A minibinder against a streptococcal DUF3284 protein

A phenylalanine flanked by leucines on a helix marks the binding site of the target, a DUF3284 domain-containing protein from Streptococcus. The site also takes in neighbouring helices, strands and loops. All structures and binding outcomes here were computed, and none was measured.

Target sequence, possibly a single domain: MEVIVSKTTHLSPETLFAVLKKSLKEDYIANTQQNLADSDVKEGLTFVKNYGKNHQNSVRVLVSSFVENHRYEALFSSNRGSQVILYELTSLGDGKTMLRLKQETIPASFVQNLNDYLMSFLFKKSLKRQLSAQLTALINAAS

Starting binder, 70 residues: SKEEQIEELAELMVEVLEDPGLSEEEIEKYLSKVYKTVKELKGEEVAEKVIEMFWFIADVAEINREQLGQ

Predicted structure:
Amino acid sequence: MEVIVSKTTHLSPETLFAVLKKSLKEDYIANTQQNLADSDVKEGLTFVKNYGKNHQNSVRVLVSSFVENHRYEALFSSNRGSQVILYELTSLGDGKTMLRLKQETIPASFVQNLNDYLMSFLFKKSLKRQLSAQLTALINAAS
Amino acid sequence: SKEEQIEELAELMVEVLEDPGLSEEEIEKYLSKVYKTVKELKGEEVAEKVIEMFWFIADVAEINREQLGQ
């Protein structure tokens, strides 16, 4: 299942990417109890993230692409499946930036055989609303 | 109709997914209704996999909410 959202903003790619980088650093520190040097925030960075009530669930995070001010991609892997998050920042040349967010979800089991178009459509619509709100939150945090 | 029941189930699952105020007991009650209806319409194996897919999407939604401190 793939979801794509985008927004245009007058904030620079540098300003927006700084928020993404800060969020990744905070997530790393909160889950590892270790500091992260700026030079270590790069492709290949990996750690385990705990989530859910009482932190009973875990997911492995891999930074699969990290291009300063342009691209951040992370893979989240668990026993239930995988999620890929991709942020892309493109300068539009008139003082505007296009901020694009793509999420890809891959369940671990044969859920593809249960891919009812209606249930998939409604879940996709719900996730699209959530990701649009995340782009708004990113812009607000960078403002 | 069968189509109306499927639509109602899909809407219920999305409502449960999007409501942060539901207790664990309330979620289980709604999922029990989904399971029973899907089992009657599509069989037990399909019903089990629909519940598994719900929990996977719920995990995805929770990880998303933790991005940027939401």
């Amino acid at each position: 299942m793939e979801v794509i959202v985008s927004k245009t903003t007058h904030l620079s790619p540098e300003t927006l990417f700084a928020v993404l980088k800060k969020s990744l650093k905070e997530d790393y520190i909160a889950n590892t109890q270790q500091n992260l040097a700026d030079s270590d925030v790069k492709e290949g960075l990996t750690f385990v993230k705990n989530y859910g009530k009482n932190h009973q669930n875990s997911v492995r995070v891999l930074v699969s692409s990290f291009v300063e001010n342009h691209r951040y991609e992370a893979l989240f892997s668990s026993n239930r499946g995988s999620q890929v998050i991709l942020y892309e920042l493109t300068s539009l040349g008139d003082g505007k930036t296009m901020l694009r967010l793509k999420q890809e979800t891959i369940p671990a089991s044969f859920v593809q055989n249960l891919n009812d178009y209606l249930m998939s459509f409604l879940f996709k619509k719900s996730l699209k609303r959530q990701l649009s709100a995340q782009l708004t939150a990113l812009i607000n945090a960078a403002s | 109709s069968k189509e109306e029941q499927i639509e109602e189930l899909a809407e219920l699952m999305v409502e449960v997914l999007e409501d942060p105020g539901l207790s664990e007991e309330e979620i289980e009650k709604y999922l029990s209704k989904v399971y029973k209806t899907v089992k009657e319409l599509k069989g037990e194996e399909v019903a089990e996999k629909v519940i598994e897919m719900f929990w996977f999407i719920a995990d995805v939604a929770e990880i998303n909410r933790e991005q940027l401190g939401q």

At each step a script swapped one or more binder residues in the reference, meaning the best design so far. Swaps were carried forward only when the result ranked higher.

Step 1 was E66T, in the binder's third helix, where Glu66 lay against the target's Lys49 in a salt bridge. The design ranked about level with the reference. Threonine still touched that lysine and hydrogen-bonded to it, which may have made up for the lost charge pair.

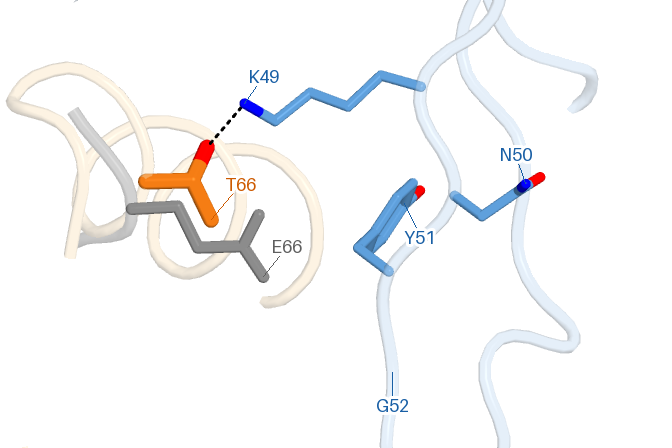
E66T beside the target's Lys49 and Tyr51, with the old side chain gray, the new one orange and target residues blue. Here and below, any dashes link polar atoms that lie close in one sampled model; the description keeps to bonds found in a majority of the models.

Step 2 combined E18K, V60T and Q70V. Glu18, in the first helix, had a hydrogen bond to the target's Ser126 and a salt bridge to its Arg129. Val60, in the third, touched the target's Gln83, Thr105 and Leu127, and the terminal Gln70 met its Gln134. The set was predicted to diminish binding. Lys18 put a positive charge near Arg129, Thr60 hydrogen-bonded to Gln83 but left its other partners, and Val70 moved to the target's Ala137. Repulsion and lost packing were both plausible causes.

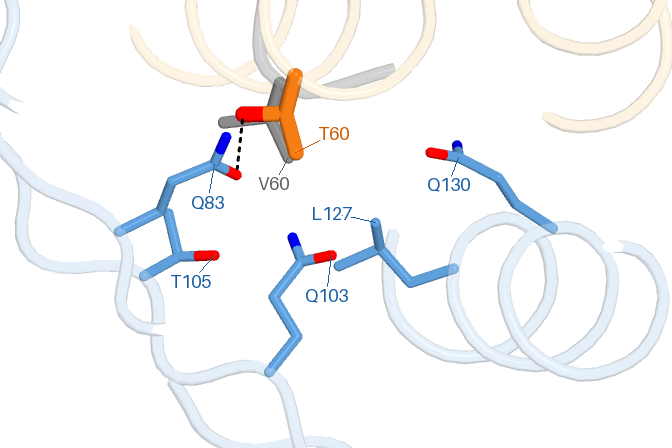
V60T with the target's Gln83, Thr105 and Leu127.

Step 3, E52K, reversed the charge of a third-helix glutamate that only grazed the target's Ser109. Predicted binding was essentially unchanged. Lysine found no lasting partner, so the position probably contributed little either way.

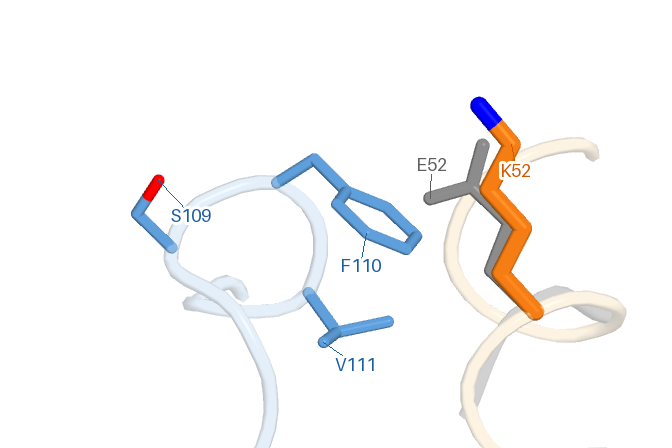
E52K near the target's Ser109, Phe110 and Val111.

Step 4, V60Q, returned to the valine lying against the target's Gln83, Thr105 and Leu127. This swap was expected to enhance affinity, and it became the reference. Glutamine packed against Phe76, Gln83 and Ile85 on the target's strands, perhaps because its longer side chain could reach them. The pose also shifted, with the binder's first helix leaving the target's Leu118 and Met119 for Phe121, Lys125 and Ser126, so the benefit may not have been purely local.

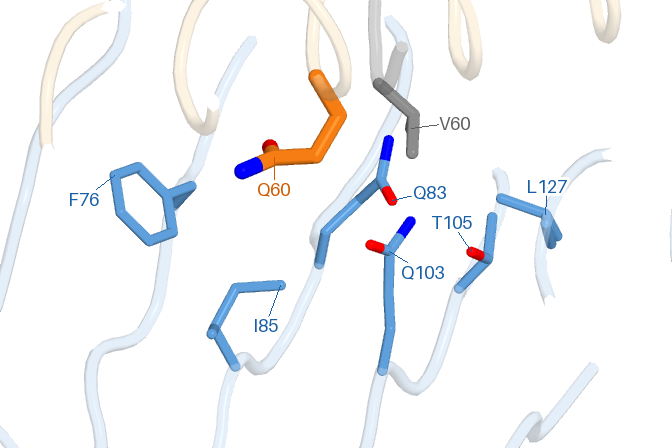
V60Q among the target's Phe76, Gln83, Ile85, Thr105 and Leu127.

Step 5, E18Q, removed the charge from the glutamate that packed and paired with the target's Arg129. The design was superior by the score, and the swap was kept. Gln18 stayed against the arginine without a salt bridge, while the binder's Glu11 gained packing on the target's Lys125. The contacts did not clearly explain the gain, though the charge pair was evidently dispensable.

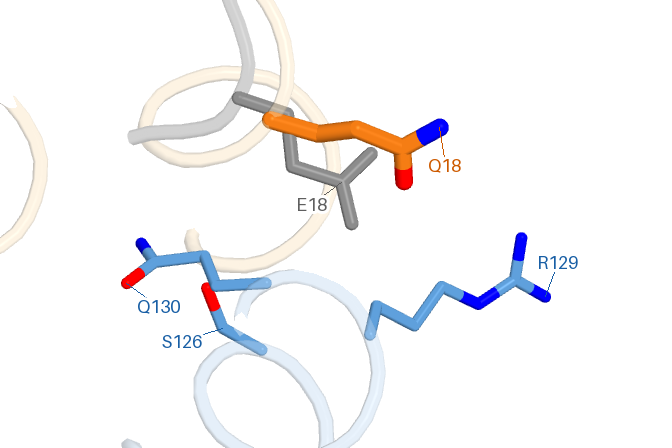
E18Q beside the target's Ser126, Arg129 and Gln130.

Step 6 brought together I6L, K49R and Q67F. In the binder's first helix, Ile6 touched the target's Phe121. In the third, Lys49 brushed the target's Met119 and Gln67 had a backbone hydrogen bond to its Ser23. The result was a better predicted binder, and all three swaps entered the reference. Leu6 added the target's Leu118, and Arg49 lay against its Val111 and Leu114. Phe67 kept the backbone bond and settled among the target's Leu20, Ser23, Leu24 and Tyr72. Burying a ring in that largely hydrophobic patch was a likely benefit, but no swap was tested alone.

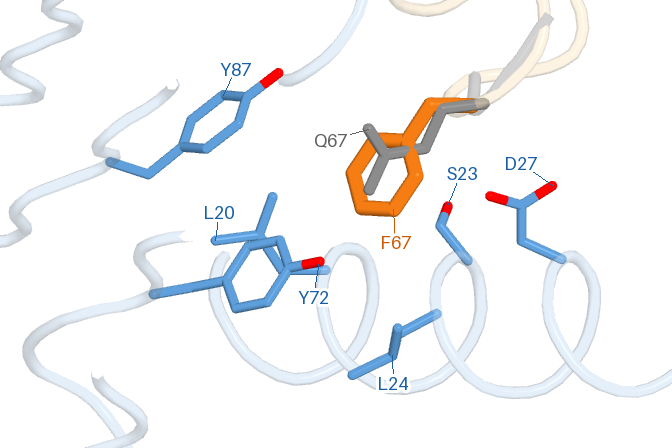
Q67F with the target's Leu20, Ser23, Leu24 and Tyr72.

Step 7 was F54L, at a third-helix phenylalanine resting on the target's Phe123. Predicted binding fell sharply. Leucine still touched Phe123, but the first helix rearranged: the binder's Leu6 left the target's Phe121, and its Glu11 salt bridge and Val14 packing with the target's Lys125 disappeared. The larger, flat ring may have been holding the helices in position around Phe123.

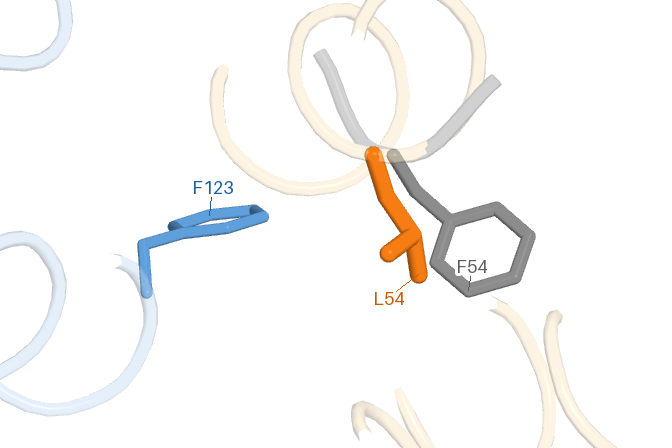
F54L against the target's Phe123.

Step 8, I57V, shortened a third-helix isoleucine that touched the target's Phe123 and Leu127. The rank hardly moved. Valine kept only Leu127, a loss perhaps tolerated because other binder residues still covered Phe123.

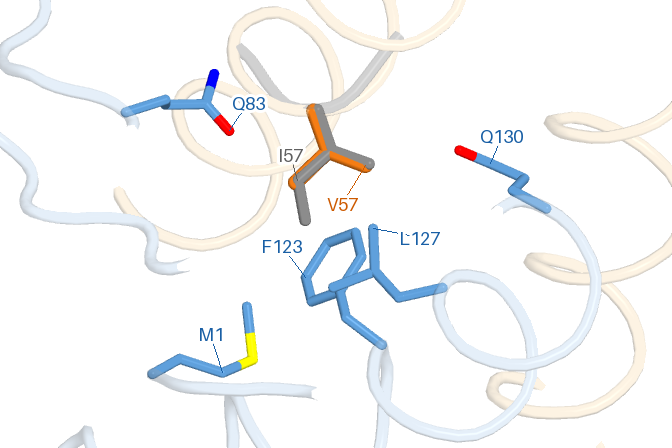
I57V with the target's Phe123 and Leu127.

Step 9, E52D, shortened the glutamate that by now hydrogen-bonded to the target's Gln112. No real change in affinity was expected. Aspartate lost the bond and just skimmed the target's Arg80, again suggesting that little depended on this position.

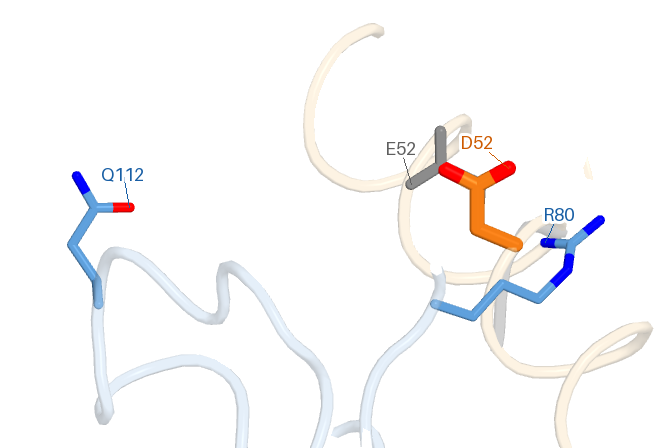
E52D with the target's Arg80 and Gln112.

Step 10 made N64E, F67Y and L68Q at the end of the third helix. Asn64 hydrogen-bonded to the target's Gln103 and, through backbone, to its Gln134. Phe67 sat in the target's Leu20 patch, and Leu68 lay on its Gln134, Ala137 and Leu138. The design was a far poorer predicted binder. Glu64 traded Gln103 for packing on the target's Ile85 and Gln134, still bonding to the latter. Tyr67 lost Leu20 and Tyr72 and met the target's Asp27, Gln68 made only glancing contacts, and the binder's Gln60 came away from Phe76 and Ile85. Added polarity probably unseated this end of the helix, though no single swap could be blamed.

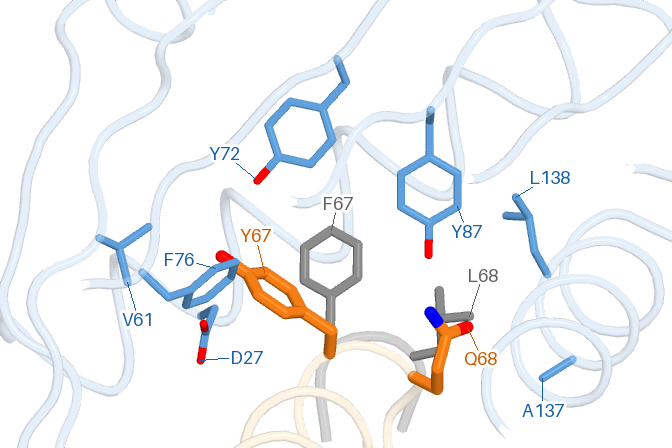
F67Y and L68Q with the target's Asp27, Tyr72, Tyr87, Ala137 and Leu138.

Step 11 joined M13Y, E52M and F56Q. Met13, in the first helix, touched the target's Phe123 and had a backbone hydrogen bond to its Ser126, while Glu52 bonded to its Gln112. Phe56, in the third helix, spread over the target's Arg80 to Gln83 and Thr105. The combination was expected to reduce affinity greatly. Tyr13 packed on Phe123 and Ser126, and Met52 had no stable partner. Gln56 gained hydrogen bonds to the backbone of the target's Arg80 and Ile106 but covered less surface. The binder's Leu17 also left Phe123. Losing the broad ring at 56 or crowding position 13 could each have contributed.

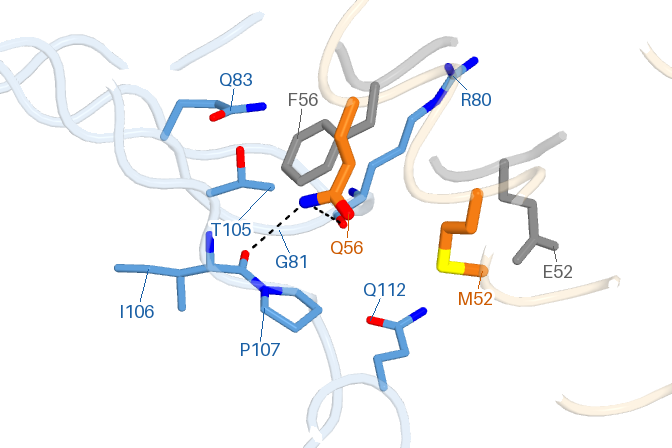
F56Q and E52M with the target's Arg80, Gly81, Gln83, Thr105, Ile106 and Gln112.

Step 12, E11D, altered the first-helix glutamate that lay along the target's Lys125 in a salt bridge. It ranked about the same. Aspartate gave up the packing but kept the bridge, so either acid seemed adequate.

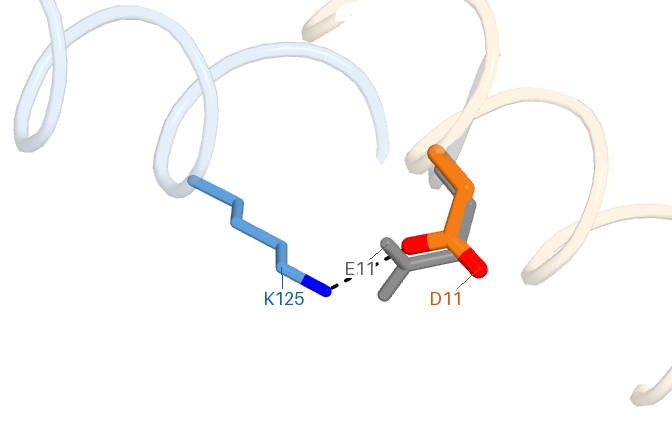
E11D beside the target's Lys125.

Step 13 comprised L17N, F54Y and L68Y. Leu17, in the first helix, touched the target's Phe123 and Ser126, Phe54 also met Phe123, and Leu68 lay on the target's Gln134, Ala137 and Leu138. The design was inferior by the score. Asn17 hydrogen-bonded to Ser126 but lost Phe123, while Tyr54 stayed on that ring. Tyr68 reached the target's Val19 and Leu20 and bonded to its Tyr87. The new contacts may not have repaid a more polar surround for Phe123, but the swaps were not separated.

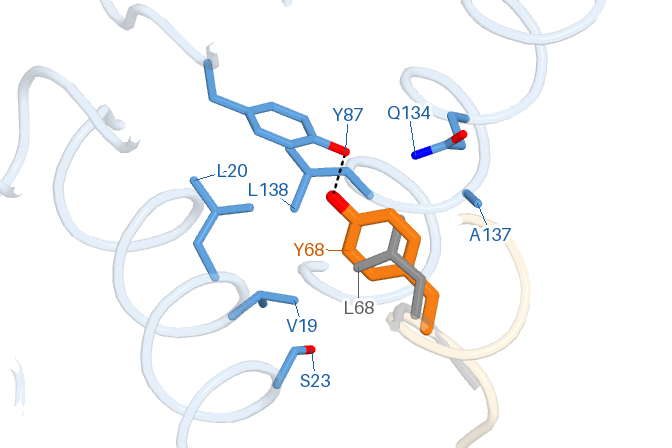
L68Y among the target's Val19, Leu20, Tyr87, Ala137 and Leu138.

Step 14, A10S, added a hydroxyl to a first-helix alanine that touched the target's Leu122. Predicted affinity held about steady. Serine instead hydrogen-bonded to the backbone of the target's Phe121, and the binder's Leu6 lost the target's Leu118, apparently an even exchange.

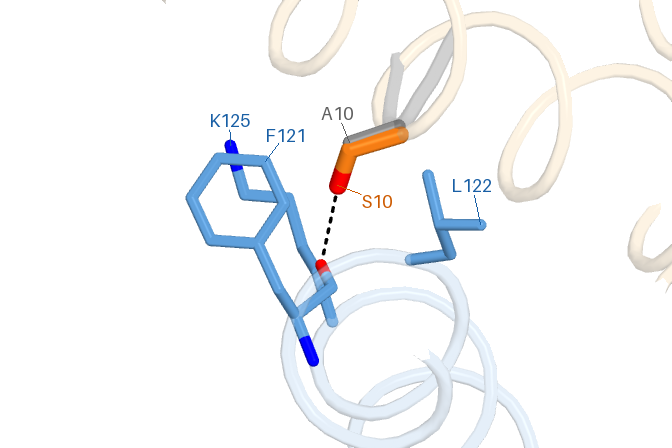
A10S with the target's Phe121, Leu122 and Lys125.

Step 15 was E24D, in the second helix, where Glu24 formed a salt bridge with the target's Lys53. The score barely distinguished it from the reference. Aspartate preserved the bridge, presumably because a lysine on a loop can adjust its reach.

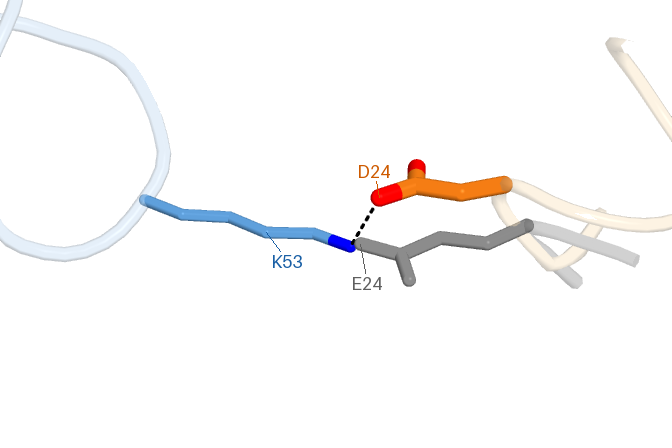
E24D beside the target's Lys53.

Step 16, I63M, replaced a third-helix isoleucine packed against the target's Lys49, Tyr51 and Phe76. Binding was predicted to stay much the same. Methionine added the target's Val59, but the binder's Asp59, Glu62 and Glu66 lost their polar links to the target's Tyr51, Gly52 and Lys49. Gain and loss may have cancelled.

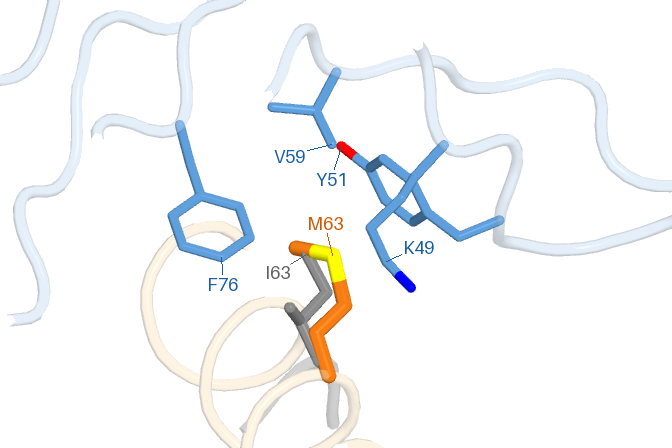
I63M with the target's Lys49, Tyr51, Val59 and Phe76.

Step 17, I63T, put a smaller, more polar residue in place of that same isoleucine on the target's Lys49, Tyr51 and Phe76. This too ranked alongside the reference. Threonine lost only Tyr51, suggesting a position tolerant of differences in size and polarity.

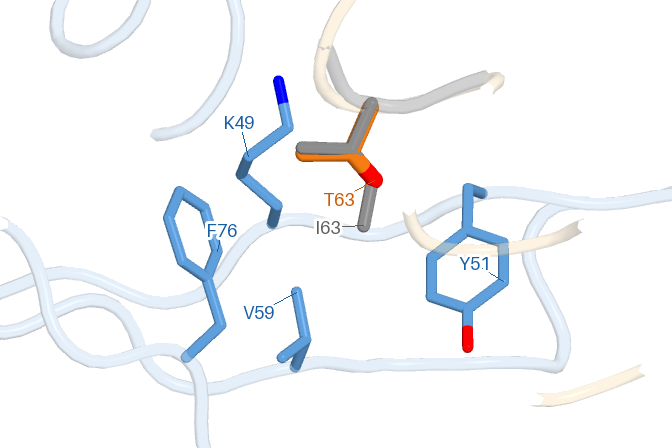
I63T with the target's Lys49, Tyr51, Val59 and Phe76.

Step 18 grouped Q18K, M53Q and Q60V. Gln18 lay against the target's Arg129. Met53, in the third helix, spanned the target's Thr105, Pro107, Met119 and Phe123, and Gln60 touched its Phe76, Gln83 and Ile85. The design ranked much lower. Lys18 held no consistent contact, Gln53 kept only Met119 and Phe123, Val60 kept only Gln83, and the binder's Leu17 left Phe123. Undoing the favourable V60Q probably contributed, although the other swaps shed contacts too.

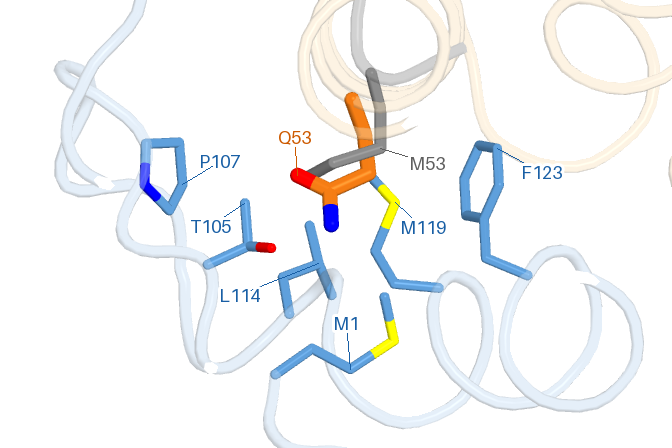
M53Q with the target's Thr105, Pro107, Met119 and Phe123.

The best design overall was the reference from step 6, carrying I6L, E18Q, K49R, V60Q and Q67F. It ranked far higher than the start, and its interface was predicted with confidence.

Final sequence: SKEEQLEELAELMVEVLQDPGLSEEEIEKYLSKVYKTVKELKGEEVAERVIEMFWFIADQAEINREFLGQ

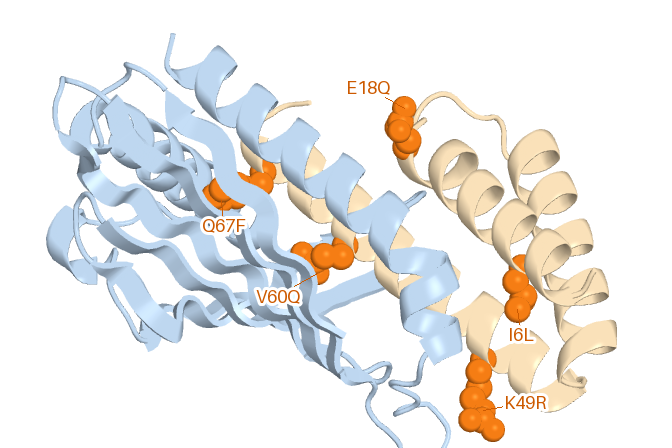
The final complex, with the target pale blue, the binder pale orange and side chains that differ from the start as orange spheres.

The predictions favoured a hydrophobic cluster around the target's Phe123, built from the binder's Met13, Leu17, Val50, Met53, Phe54 and Ile57. Phe54 had the clearest support, since even leucine there was very costly. Single swaps also favoured glutamine at 60, reaching the target's Phe76 and Ile85, and a neutral glutamine at 18, beside its Arg129. Grouped swaps pointed less firmly to phenylalanine at 56 over the target's Arg80 to Gln83, phenylalanine at 67 in its Leu20 patch, and leucine at 68 against its Leu138.

Binder positions 10, 52, 63 and 66 tolerated the single swaps tried, 57 accepted valine, and either acid served at 11 and 24. The predictions argued against shrinking Phe54 and, on the evidence of combinations only, against lysine at 18 or exchanging hydrophobic packing at 17, 53, 56, 67 and 68 for polar side chains, even ones that made new hydrogen bonds.